The target is the sulfurtransferase complex subunit TusB from Dictyoglomus.

Target sequence: MALIVIKKSPVENISKRMWEITKPGDVIILVQDGIFWAINEKSKEYLKDGVSVYTLKEDLEARGYREEDSIYSCIDYNGWVELIEKNELIIS

Starting minibinder sequence: MNKKVLLIVVMIADNVNRNYPGAPSEKKIKIFLSKVSSKIVDALKEVLGDEYSGFIDSIKKSSNPQELISELLEIVLEDEELREKWELLQ

Predicted complex (target, then binder):
Amino acid sequence: MALIVIKKSPVENISKRMWEITKPGDVIILVQDGIFWAINEKSKEYLKDGVSVYTLKEDLEARGYREEDSIYSCIDYNGWVELIEKNELIIS
Amino acid sequence: MNKKVLLIVVMIADNVNRNYPGAPSEKKIKIFLSKVSSKIVDALKEVLGDEYSGFIDSIKKSSNPQELISELLEIVLEDEELREKWELLQ
Repeated sequence: MALIVIKKSPVENISKRMWEITKPGDVIILVQDGIFWAINEKSKEYLKDGVSVYTLKEDLEARGYREEDSIYSCIDYNGWVELIEKNELIIS
Repeated sequence: MNKKVLLIVVMIADNVNRNYPGAPSEKKIKIFLSKVSSKIVDALKEVLGDEYSGFIDSIKKSSNPQELISELLEIVLEDEELREKWELLQ
């Protein structure tokens, strides 16, 4: 089980590849421009069964969106700390 | 949370700089302090011990708070495990 940190928007191939390497039980956190995955319904086409996705609230709001605009659960820095504590492997 | 809290604090500071690049230092500090929750503060006290008593106050009063955050980054970079994680998260 790994924590996958996605920093780039859906338009970038590296970001698409990071979605593609996910396995059941992995966790994605969307930070920086990665939050654009969370406001685009087509991102669900990349989501595999058994993968959990979180959006960093601070980066979402900094780009002008509200929590309700995110199709994935939002977390703050406390939530990010908890994800880091639960996952020994981090892929960024 | 042990030593990982140092990494998290540095990540919060970096996030504030990235998201508010044109903001005055006072605004950046207020945003930073709003993100350093009581849970993070408690973990900092545990890791930094006596040094913590001045750290938050120094950040609040500093004319150059980035220098104080850089001191934490130095500690992170001295620890091999924390350094590797910091580099991955950049």

All structures and outcomes described here are model predictions, and none comes from an experiment.

## Variant 1

The binder replacements N19→G, K39→H, L88→E and Q90→M are predicted to diminish binding sharply relative to the starting design, which remains the baseline. There, N19 hydrogen-bonds to target D59 and rests against A62, while K39 forms a salt bridge with target E82. Glycine has no side chain and histidine is mostly uncharged, so both losses may matter. Binder L88 and Q90 hydrogen-bond through their backbones to target S92 and K7. The variant has no reliable pose to inspect.

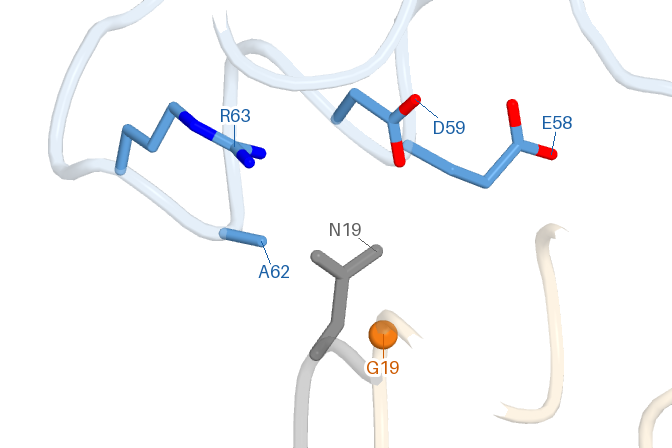
N19→G near target D59, A62 and R63, with the old side chain in gray, the new residue in orange and the target in blue. These views use one predicted model apiece and draw its polar contacts as dashes; the text goes by what most predictions agree on, which may be fewer bonds.

## Variant 2

Combining S37→Y and L89→V is computed to be highly unfavorable, and the model cannot place the binder reliably. In the baseline, S37 hydrogen-bonds to target N78, and binder L89 lies against target V5. Tyrosine may be too bulky for the first site, or valine too short for the second.

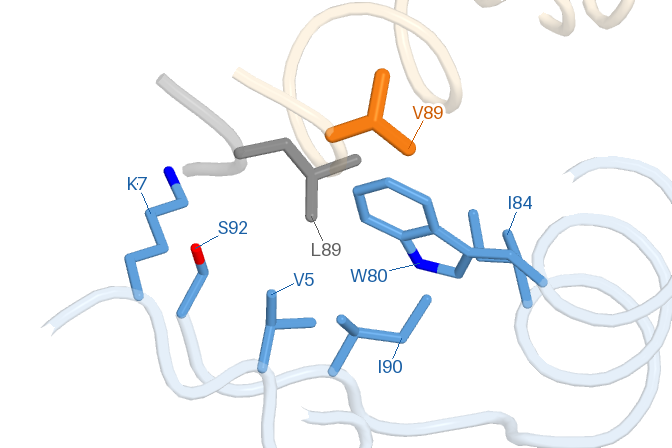
L89→V near target V5, K7, W80 and S92.

## Variant 3

K4→Y, I40→V and L88→Q are together predicted to be advantageous, and this variant becomes the baseline. Where K4 only grazes the target, Y4 lays its ring against target V81 and E85. Q88 trades a backbone hydrogen bond to target S92 for packing against I90, while position 40 still just brushes target N78. Binder K85 also gains contact with target I84 and hydrogen bonds to the I84 and N87 backbones. The added packing plausibly helps, though no replacement is isolated.

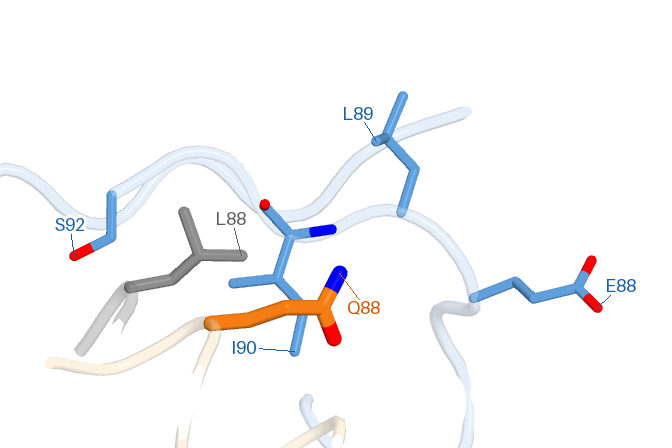
L88→Q near target I90 and S92.

## Variant 4

M1→S, Y4→K and A43→R are predicted to diminish binding and are not kept. R43 gains a salt bridge with target E85, but K4 loses the tyrosine's contact with target V81, and S1 loses the methionine's faint contacts. An exposed ion pair apparently does not make up for the lost packing.

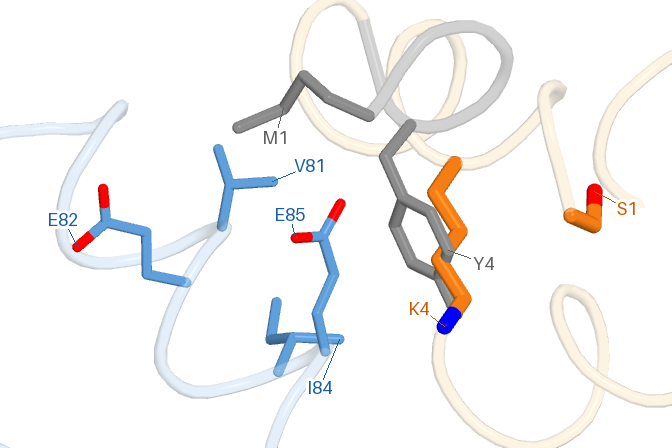
Y4→K and M1→S near target V81, E82, I84 and E85.

## Variant 5

The pair M11→V and N15→R is predicted to be severely damaging, leaving no dependable pose. Both sit in the binder's first helix, where M11 touches target Y77, W80, V81 and I84, and N15 hydrogen-bonds to target D59 and Y77. Valine probably lacks the reach for this hydrophobic patch. Arginine complements D59 in charge but may not fit the space.

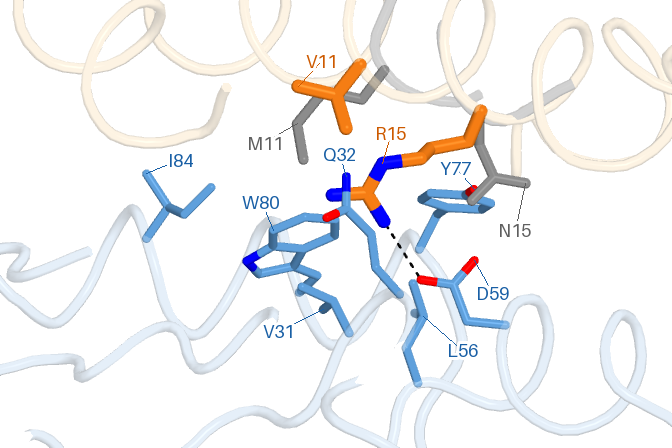
N15→R and M11→V near target D59, Y77, W80 and I84.

## Variant 6

With M11→L, R18→S and K85→I, predicted binding falls steeply and the pose becomes uncertain. Serine is unlikely to match the contact of R18 with target Q32, and isoleucine cannot make the side-chain hydrogen bonds of K85 to the target backbone. Leucine stays hydrophobic, but its branch may fit less well than flexible methionine.

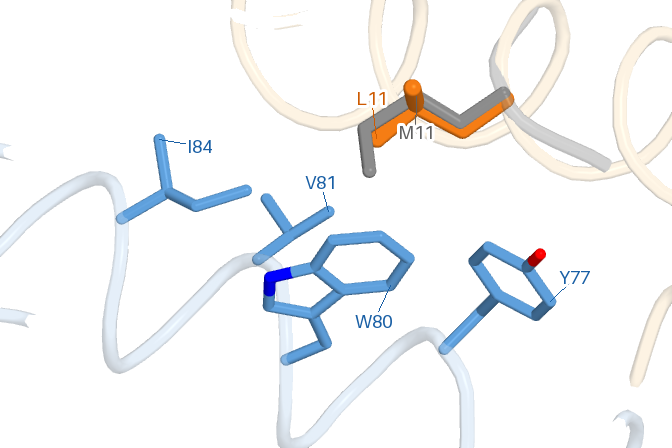
M11→L near target Y77, W80, V81 and I84, with the variant laid onto the baseline pose.

## Variant 7

I8→A, N19→D, E74→A and K85→E are computed to be favorable, and all four enter the baseline. The pose shifts. D19 keeps the contact with target A62 and exchanges the hydrogen bond to D59 for one to Q32 and a salt bridge with R63, although it sits near the like charge of D59. The smaller A8 touches target I84 as well as V81, perhaps letting the helix settle closer.

Binder N15 gains target Q32 and W80, and binder V5 gains target E85. In return, Y4 leaves target V81 and E85, M11 leaves target Y77, and binder position 85 loses its contacts. Position 74 stays off the interface. The richer polar network is a plausible source of the gain.

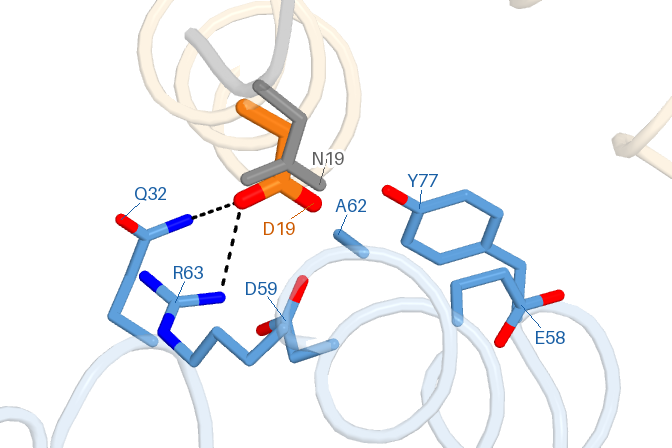
N19→D near target Q32, D59, A62 and R63.

## Variant 8

V16→I, D42→E and G54→S are predicted to diminish binding greatly. Binder V16 lies against target Y77, whereas I16 hardly reaches it despite being larger. Positions 42 and 54 make no lasting target contact before or after. These contacts do not explain so large a drop.

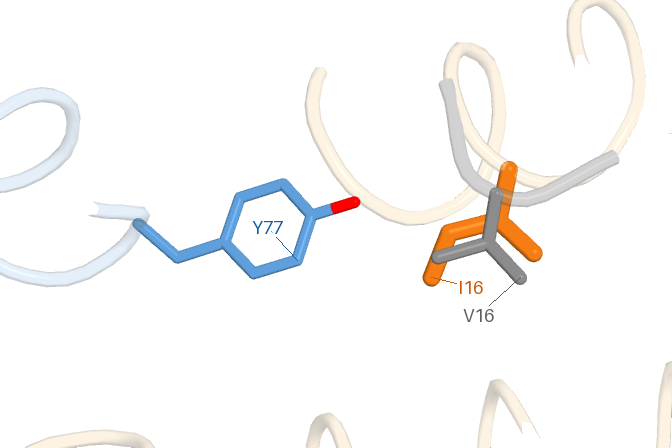
V16→I beside target Y77.

## Variant 9

A strongly unfavorable result is computed for V16→Q, D19→S and K39→S, with no credible pose. The serines remove the charges behind two baseline salt bridges, from D19 to target R63 and from K39 to target E85. Glutamine also puts a polar group where valine meets target Y77. Any of these could contribute.

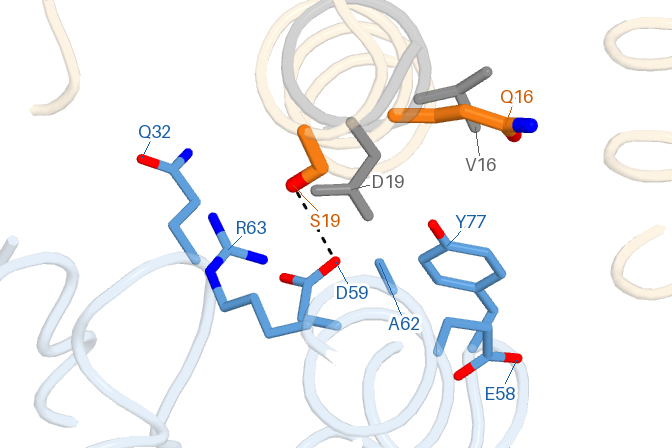
D19→S and V16→Q near target Q32, R63 and Y77.

## Variant 10

V5→S with V16→R is predicted to be very damaging, and the binder's placement is unresolved. The two valines rest against target E85 and Y77, respectively, and both become polar. With isoleucine, glutamine and arginine all appearing in poorer variants, position 16 may need a compact nonpolar side chain.

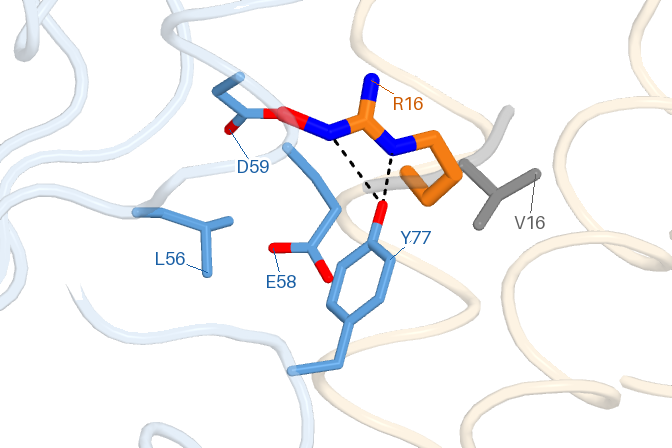
V16→R near target E58, D59 and Y77.

## Variant 11

N15→L and L89→Y are computed to be highly unfavorable and yield no trustworthy pose. Baseline N15 hydrogen-bonds to target Q32, D59 and Y77 while packing against Y77 and W80. Leucine is similar in size but cannot satisfy those polar partners. Binder L89 contacts target I90 and S92, and this pair alone cannot reveal the effect of tyrosine there.

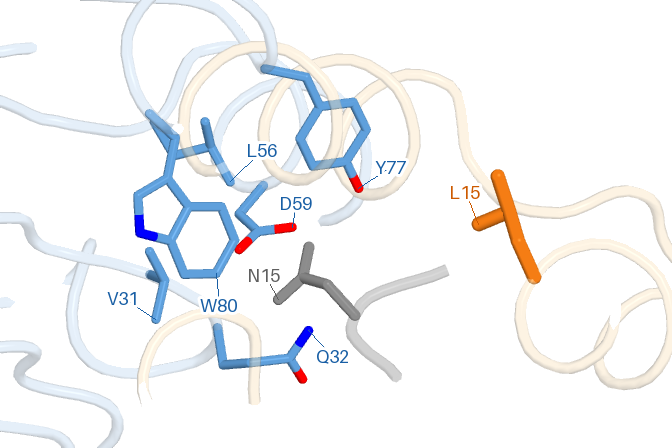
N15→L near target Q32, D59, Y77 and W80, superimposed on the baseline pose.

## Variant 12

Predicted binding drops heavily with Y4→M, D19→L, K35→R and K39→F, and no pose is well defined. Leucine and phenylalanine cannot form the salt bridges to target R63 and E85, a likely cost. The other replacements alter side chains that lie against the target, Y4 at I84 and K35 at E58 and Y77.

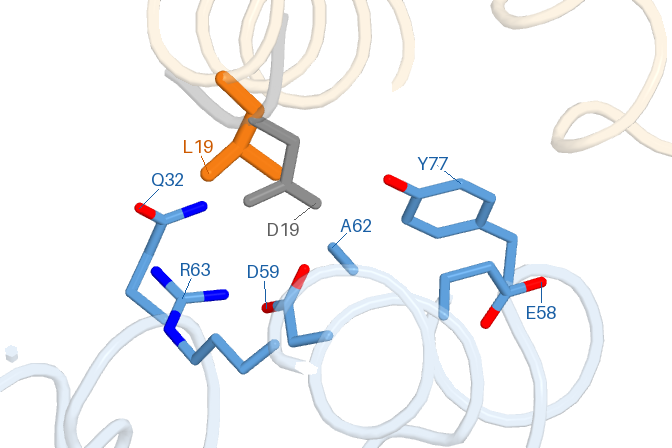
D19→L near target Q32, D59, A62 and R63, overlaid on the baseline pose.

## Variant 13

M11→L, N15→V, R18→Y and K39→N are predicted to be severely damaging, without a reliable placement. Valine removes the hydrogen-bonding amide of N15, and asparagine removes the charge that pairs with target E85. The contacts of M11 with target W80 and I84, and of R18 with target Q32, may also suffer.

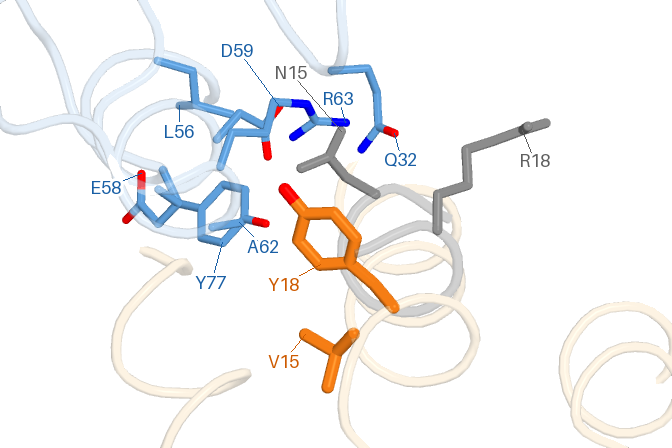
N15→V and R18→Y near target Q32, D59 and Y77, laid onto the baseline pose.

## Variant 14

The set N2→F, N15→D and D19→N is computed to be strongly unfavorable, and its pose is uncertain. N2 only skims target E85. The other two replacements preserve shape but move a negative charge from position 19, where it pairs with target R63, to position 15, where it would face target D59. Repulsion and a lost hydrogen-bond donor are plausible causes.

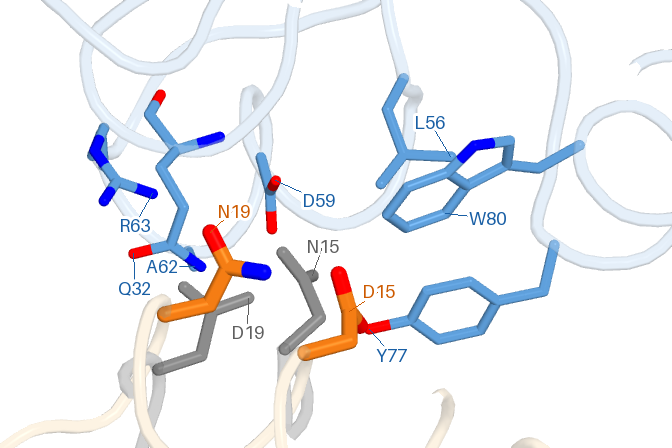
N15→D and D19→N near target Q32, D59 and R63, superimposed on the baseline pose.

## Variant 15

V5→T, I12→F and R18→E are predicted to diminish binding drastically, with no convincing pose. Binder I12 sits against target Y77 and W80, where a phenyl ring may cause crowding. Threonine adds polarity at the contact with target E85, and glutamate reverses the charge beside target Q32.

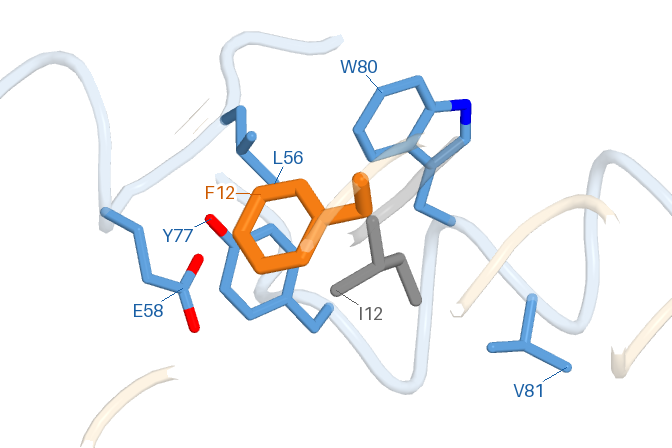
I12→F near target Y77 and W80, overlaid on the baseline pose.

## Variant 16

V5→I and L89→Y are predicted to boost binding greatly, and both are kept. Binder I5 retains the contact with target E85. Whereas L89 touches target I90 and S92, Y89 lies against target V5, K7, W80 and S92, and its backbone hydrogen-bonds to K7 and S92. Binder Y20 and F32 gain target A62 and Y77, respectively. Binder N15 stops packing against Y77, K35 leaves target E58 and Y77, and R18 approaches the like charge of target K7.

The broad tyrosine ring probably anchors the binder's last helix, although the contribution of I5 is not separated. Its presence here suggests that N15→L is the liability in variant 11.

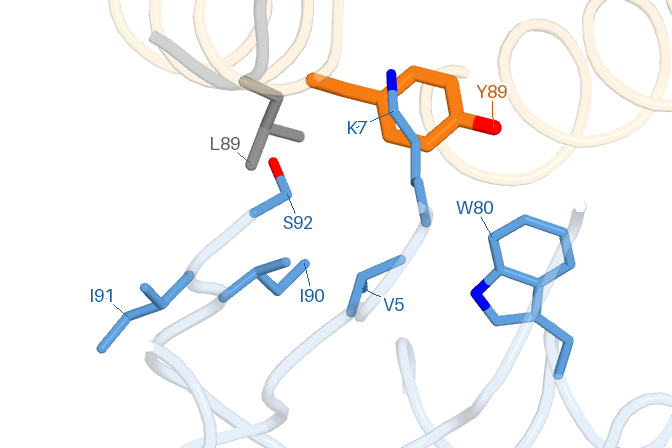
L89→Y near target V5, K7, W80 and S92.

## Design preferences of TusB

Variant 16 is the best design overall, with a confidently modelled interface and much better predicted binding than the start. It carries K4→Y, V5→I, I8→A, N19→D, I40→V, E74→A, K85→E, L88→Q and L89→Y.

Final sequence: MNKYILLAVVMIADNVNRDYPGAPSEKKIKIFLSKVSSKVVDALKEVLGDEYSGFIDSIKKSSNPQELISELLAIVLEDEELREEWEQYQ

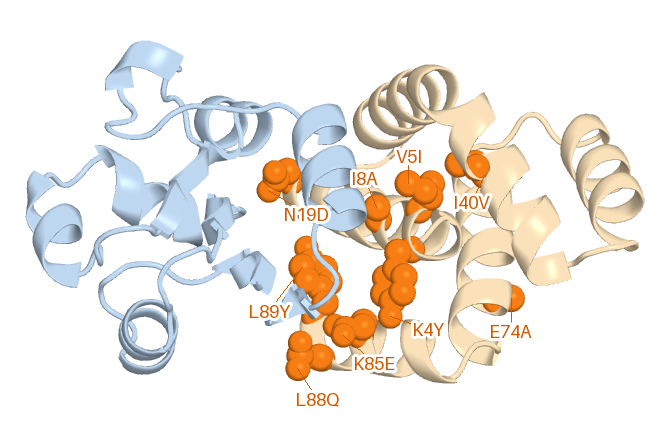
The final complex, with the target in pale blue, the binder in pale orange and the side chains that differ from the start as orange spheres.

The predictions favor a nonpolar helical face against target Y77, W80, V81 and I84. The binder supplies it with small A8, flexible M11 and aliphatic I12 and V16, supported by F32 and, against target E85, by I5. Beside this patch they favor a neutral amide at binder position 15 for target Q32 and D59, and aspartate at 19 for target Q32 and R63. Lysine at 39 pairs with target E85. At the binder's C-terminus, they favor tyrosine at 89 against target V5, K7 and W80, with nearby hydrogen bonds to target K7 and S92.

The predictions disfavor variants that replace N15, reshape M11, enlarge I12 or V16, make position 5 polar, or remove the charge of D19, R18 or K39. Because every variant combines replacements, these preferences for single positions remain inferences.